The target is a bacterial adenine-specific DNA methyltransferase, or possibly one domain of it. The site considered here combines a helix rich in charged residues, a neighbouring beta strand and a more hydrophobic helix near the C-terminus.

Target sequence: MKRTNTELARNLRREQTPAERLLWNHLNAKQLGSLKFRRQHPIGDYIVDFVCPAKLLIIELDGGQHDEANNRINDAQRAKVLEAMGYQVIRFWNSEVLQNPEGVILVIRQCLGFVE

The binder was a nanobody, numbered here sequentially along its chain, which began as: QVQLVESGGGSVQAGGSLRLSCAASGSISDIKWMGWFRQAPGKEREGVAALLTGLSYKYYADSVKGRFTVSLDNAKNTVYLQMNSLKPEDTALYYCAAREDTYLSVGIPSLYDYWGQGTQVTVSA

All structures and outcomes below were predicted by computer, and none was tested in the laboratory. Each trial mutated the parent, meaning the best design up to that point.

Trial 1 changed Leu52 to Thr in CDR2 and Tyr103 to Asp in CDR3. The starting nanobody had no reliable position on the target, so neither old residue had known partners. The mutated binder was predicted to grip the target less tightly. It also lacked a reliable position, leaving no contacts to explain the result, and both mutations were dropped.

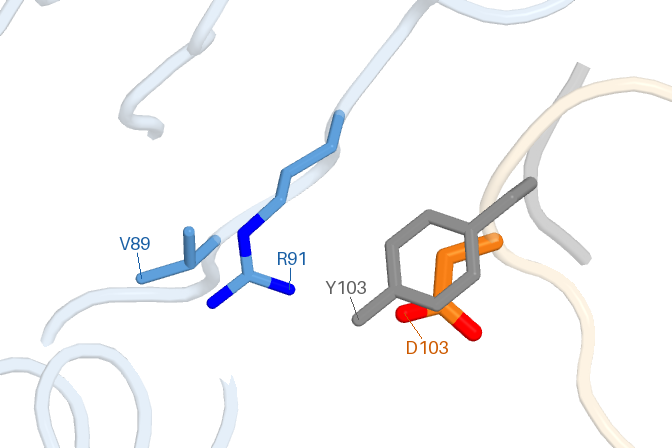
Tyr103 to Asp near target Val89 and Arg91, with the old binder laid onto the new pose; the old side chain is gray, the new one orange and the target's residues blue. Only one of the repeated predictions is pictured each time, with dashes for its possible hydrogen bonds; a bond that most other predictions lack is treated as absent in the text.

Trial 2 changed Leu55 to Ile in CDR2 and Leu104 to Tyr in CDR3, again with no known contacts beforehand. Introduced into this binder, the pair was a large improvement for predicted binding, and a well-defined complex appeared. Ile55 rested against target Gln88 and Cys111. Tyr104 lay against target Ile90, Phe92 and Val107, while its backbone hydrogen-bonded to that of Arg91. An aromatic ring on this hydrophobic patch plausibly anchored CDR3 along the strand, although the trial did not separate the two mutations. This design became the parent.

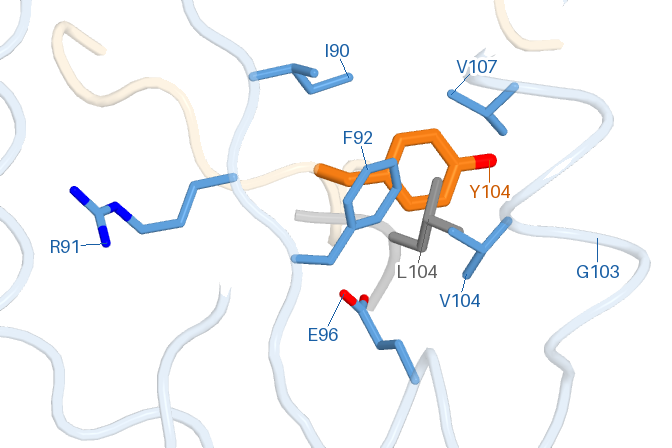
Leu104 to Tyr among target Ile90, Arg91, Phe92, Glu96 and Val107.

Trial 3 changed Leu111 to Arg in CDR3, where the leucine had offered only a backbone hydrogen bond to target Arg72. Relative to the parent, the mutation made the modelled interaction stronger. Arg111 kept that bond and also reached target Glu68, packing against it and forming a salt bridge. A long, positive side chain probably suited this acidic neighbour, and it was carried forward.

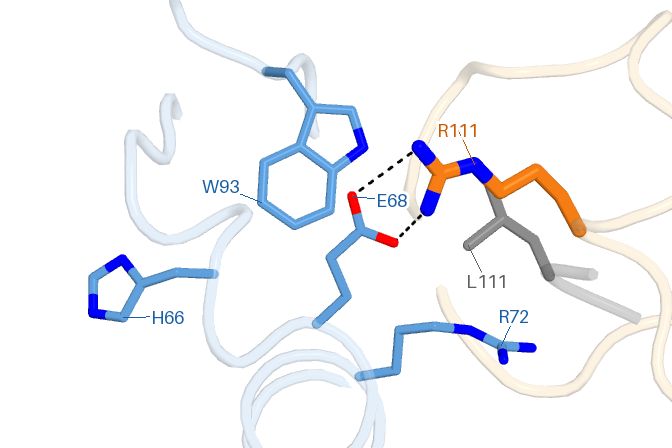
Leu111 to Arg beside target His66, Glu68, Arg72 and Trp93.

Trial 4 changed Lys58 to Thr in CDR2. The lysine's backbone had hydrogen-bonded to target Gln110. With the threonine present, the binder's hold was predicted to loosen. Thr58 retained the bond and added another to Gln110, and binder Tyr103 gained one to target Asp75. However, binder Ser56 lost its bond to the Gln110 backbone, and binder Asp101 no longer packed against target Arg72. Those losses may have outweighed the gains, so a new hydrogen bond should be judged alongside the rest of the interface. Lys58 stayed.

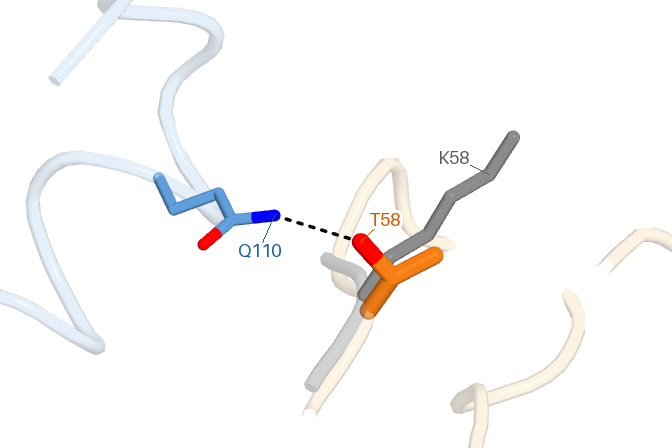
Lys58 to Thr next to target Gln110.

Trial 5 changed Gly54 to Asn and Tyr57 to Trp, both in CDR2. The glycine had only grazed target Gln88, while the tyrosine lay against Val107, Gln110 and Cys111. With these mutations, computed binding came out far weaker than for the parent, and the binder no longer settled in a definite position. Both replacements were larger and may have crowded the loop, but either could have been responsible. Neither was kept.

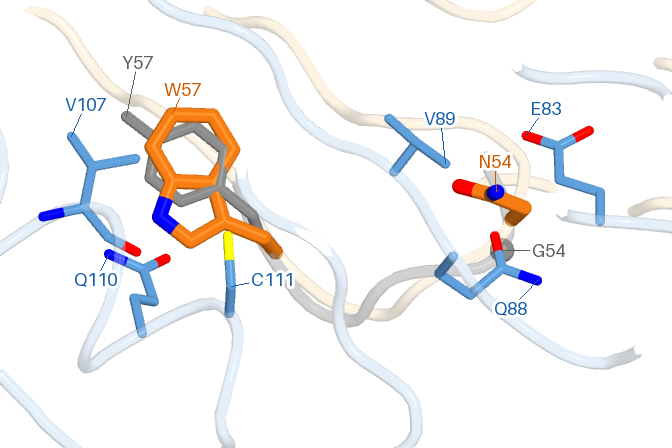
Gly54 to Asn and Tyr57 to Trp, laid onto the earlier design's pose, near target Glu83, Gln88, Val107, Gln110 and Cys111.

Trial 6 changed Ser56 to Gly in CDR2 and Tyr103 to Arg in CDR3. The serine had hydrogen-bonded to the backbone of target Gln110. The tyrosine had bonded to target Asp62 and nestled among Asn71, Arg72, Asp75, Arg91 and Trp93. This form of the binder was predicted to grip far less tightly, and no dependable complex remained. Arginine may have fitted poorly in a pocket already flanked by arginines, and glycine may have made CDR2 too flexible. The parent was retained.

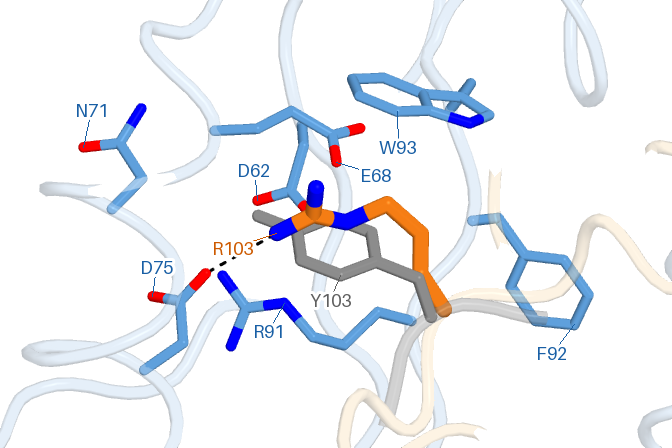
Tyr103 to Arg among target Asp62, Asn71, Asp75, Arg91 and Trp93.

Trial 7 changed Lys32 to His in CDR1 and Ile55 to Leu, restoring the original CDR2 residue. The lysine had formed a salt bridge with target Glu83, and the isoleucine had touched Gln88 and Cys111. Together, the mutations were an improvement for predicted binding. His32 stayed against Glu83, with a hydrogen bond replacing the salt bridge, and Leu55 reached target Leu57 as well as its earlier partners. Binder Asp30 gained packing against target Lys80, while binder Tyr57 lost touch with Cys111 and binder Ser105 lost a bond to Glu96. A closer fit may have repaid these losses, though neither mutation could be credited alone. Both entered the parent. Since Ile55 proved dispensable, Tyr104 looked the likelier source of the gain in trial 2.

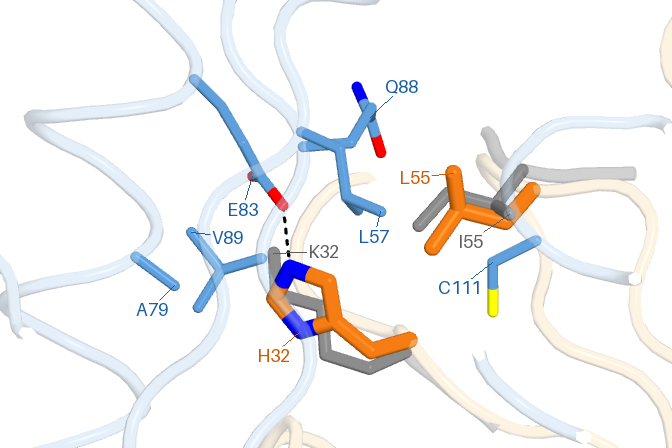
Lys32 to His and Ile55 to Leu near target Leu57, Glu83, Gln88 and Cys111.

Trial 8 changed Tyr57 to Glu in CDR2, where the ring had rested on target Val107 and Gln110. Relative to the parent, this made the modelled interaction far weaker, and the binder's placement became uncertain. The likely reason was that a negative charge had replaced a ring covering a largely nonpolar surface. Tyr57 stayed.

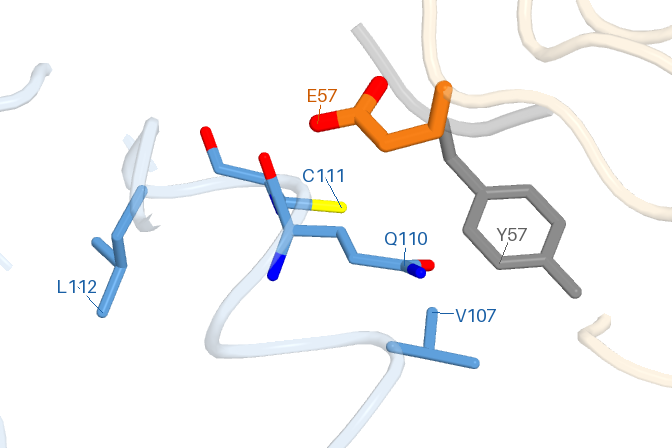
Tyr57 to Glu beside target Val107, Gln110, Cys111 and Leu112.

Trial 9 changed the same Tyr57 to Leu, again removing the ring from target Val107 and Gln110. With leucine present, the hold was expected to loosen, though the complex persisted. The leucine touched both residues and also Cys111. Elsewhere contacts were traded: binder Tyr103 and Ser105 gained hydrogen bonds, while binder Thr102 lost its backbone bond to target Asp75. Hydrophobic character seemed enough to preserve the arrangement, but tyrosine's flat ring may have fitted better, and it was kept.

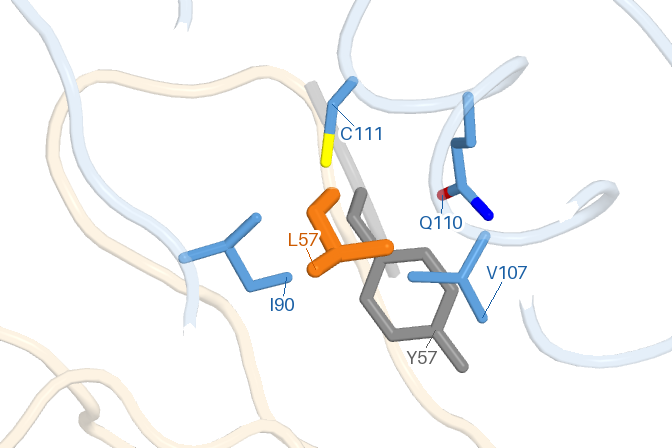
Tyr57 to Leu beside target Ile90, Val107, Gln110 and Cys111.

Trial 10 changed Arg111 to Asn in CDR3. The arginine had paired with target Glu68 and bonded through its backbone to Arg72. With asparagine, computed binding came out weaker than for the parent. The backbone bond survived, but the short, neutral side chain made no contact with Glu68, which may have contributed to the decline. Arg111 remained.

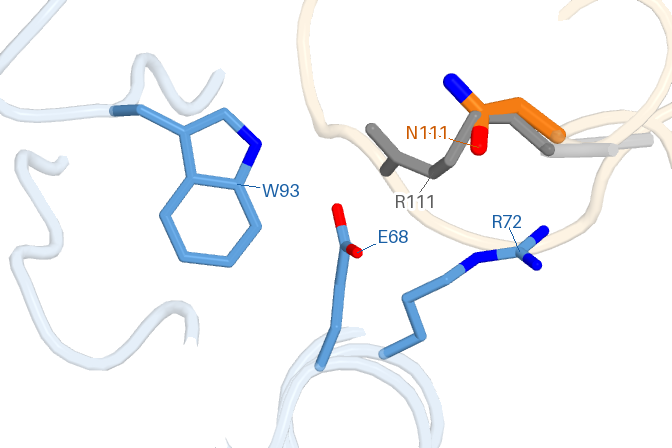
Arg111 to Asn near target Glu68, Arg72 and Trp93.

Trial 11 changed Asp30 to Asn in CDR1 and Arg111 to Val in CDR3. The old residues had formed salt bridges with target Lys80 and Glu68, respectively. This form of the binder was predicted to grip about as tightly as the parent. Asn30 held Lys80 through a hydrogen bond and packing, while Val111 kept only the backbone bond to Arg72. The contacts did not explain why losing Glu68 was tolerated here and not in trial 10. Asn30 may have compensated, or valine may suit the loop better than asparagine. The parent was unchanged.

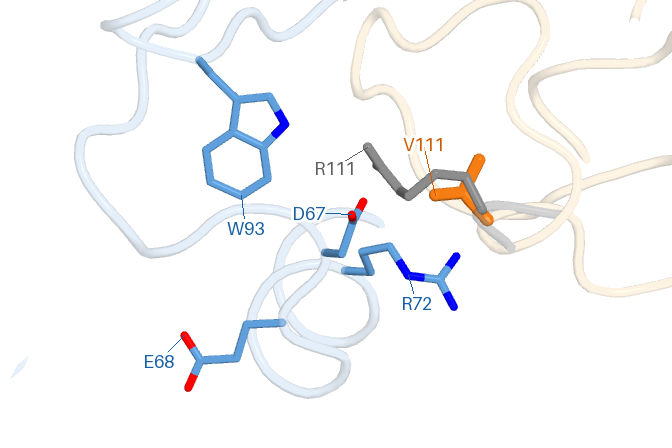
Arg111 to Val near target Asp67, Glu68, Arg72 and Trp93.

Trial 12 changed Thr102 to Ile and Tyr103 to Trp in CDR3. The threonine had hydrogen-bonded to target Asp75, touched Val89 and paired backbones with Arg91, while the tyrosine filled the pocket by Asp62. In this binder, the pair was a large setback for predicted binding, leaving no trustworthy complex. Each mutation removed a hydrogen-bonding hydroxyl and added bulk, and either effect could have disrupted this closely fitted stretch. Both were discarded.

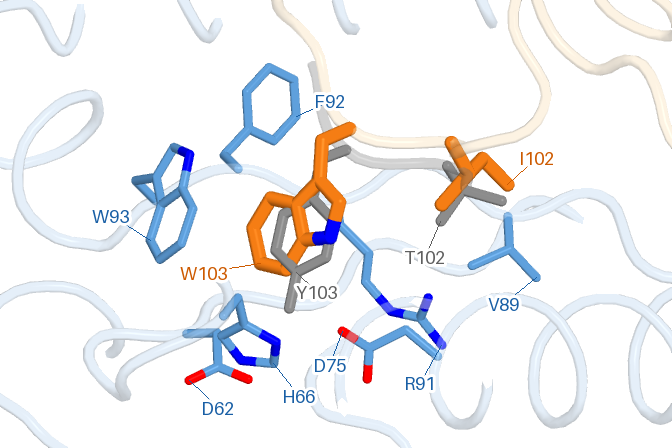
Thr102 to Ile and Tyr103 to Trp among target Asp62, Asp75, Val89, Arg91 and Trp93.

Trial 13 changed Ser56 to Asn in CDR2 and Val106 to Pro in CDR3. The serine had bonded to the backbone of target Gln110, and the valine had no lasting contact. Relative to the parent, the modelled interaction was neither clearly stronger nor weaker. Asn56 only brushed target Gln110, Cys111 and Gly113, Pro106 made no lasting contact either, and binder Tyr57 regained Cys111. The serine's bond therefore seemed dispensable, at least in this combination. The parent stood.

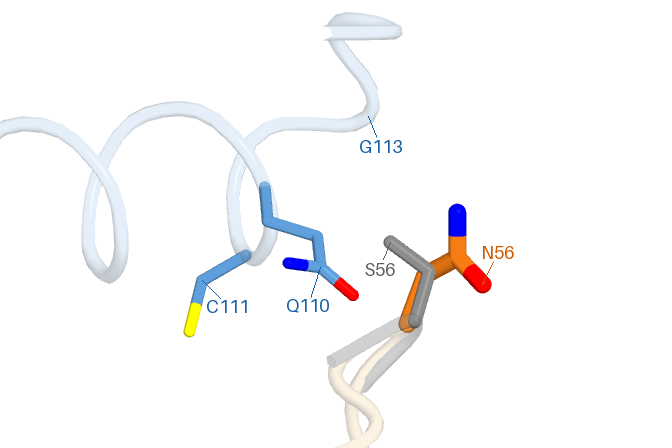
Ser56 to Asn beside target Gln110, Cys111 and Gly113.

Trial 14 changed Gly54 to Ala and Ser56 to Lys in CDR2, where the glycine had skimmed target Gln88 and the serine had bonded to Gln110. With both present, the hold was predicted to loosen. Ala54 packed against Gln88 and made a backbone hydrogen bond to it, whereas Lys56 hardly reached Gln110 and Gly113. Binder Ser105 regained its bond to target Glu96, but binder Tyr104 lost its packing against Ile90. A shift in CDR2 may have disturbed that anchor, and neither mutation was kept.

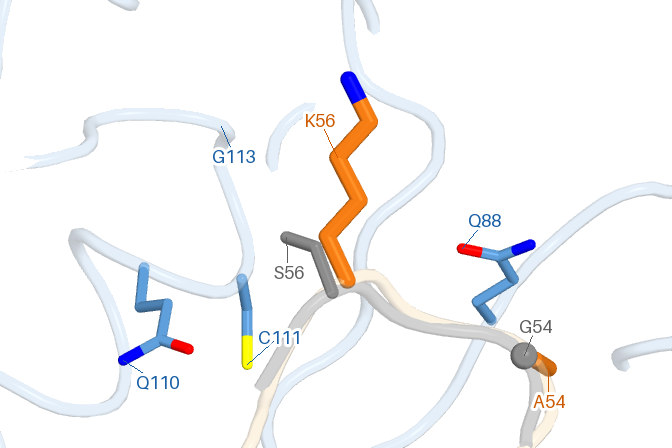
Gly54 to Ala and Ser56 to Lys near target Gln88, Gln110, Cys111 and Gly113.

Trial 15 changed Asp101 to Leu in CDR3. The aspartate had formed a salt bridge with target Arg72, while sitting close to the similarly charged Asp75. With leucine, computed binding came out far weaker than for the parent, and no reliable complex formed. Pairing with Arg72 apparently mattered more than any repulsion from Asp75, and a hydrophobic side chain was probably ill suited to this charged surface. Asp101 stayed.

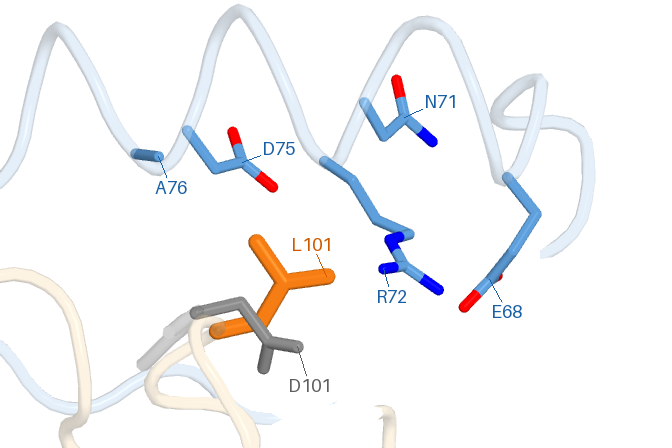
Asp101 to Leu among target Glu68, Asn71, Arg72, Asp75 and Ala76.

The best design was the one from trial 7. It differed from the start by Lys32 to His, Leu104 to Tyr and Leu111 to Arg, and had a well-defined interface with far stronger predicted binding.

Final sequence: QVQLVESGGGSVQAGGSLRLSCAASGSISDIHWMGWFRQAPGKEREGVAALLTGLSYKYYADSVKGRFTVSLDNAKNTVYLQMNSLKPEDTALYYCAAREDTYYSVGIPSRYDYWGQGTQVTVSA

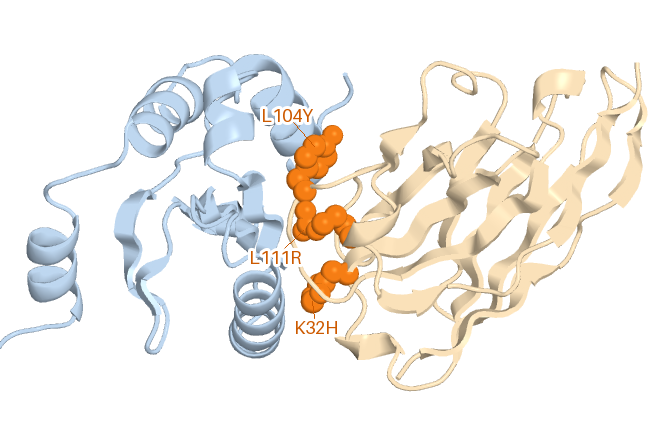
The final complex, with the target pale blue, the binder pale orange and the side chains that differ from the start as orange spheres.

For this target, the predictions favor a CDR3 whose backbone pairs with the strand at Arg91, with binder positions 101 to 104 forming the core. That core calls for an acidic residue at 101 facing target Arg72, a small hydroxyl-bearing residue at 102 by Asp75, tyrosine at 103 reaching Asp62, and tyrosine at 104 over Ile90, Phe92 and Val107. In CDR2, they favor tyrosine at 57 against target Val107 and Gln110, an aliphatic residue at 55 by Gln88 and Cys111, and keeping Gly54 and Lys58. The edges appear more forgiving: polar residues at binder positions 30 and 32 suit target Lys80 and Glu83, and arginine at 111 is helpful near Glu68 without being essential. The predictions argue against a negative charge at binder position 57 and a hydrophobic residue at 101. Less certainly, because those mutations came in pairs, they also discourage extra bulk at 54, 57, 102 or 103 and a charge at 103.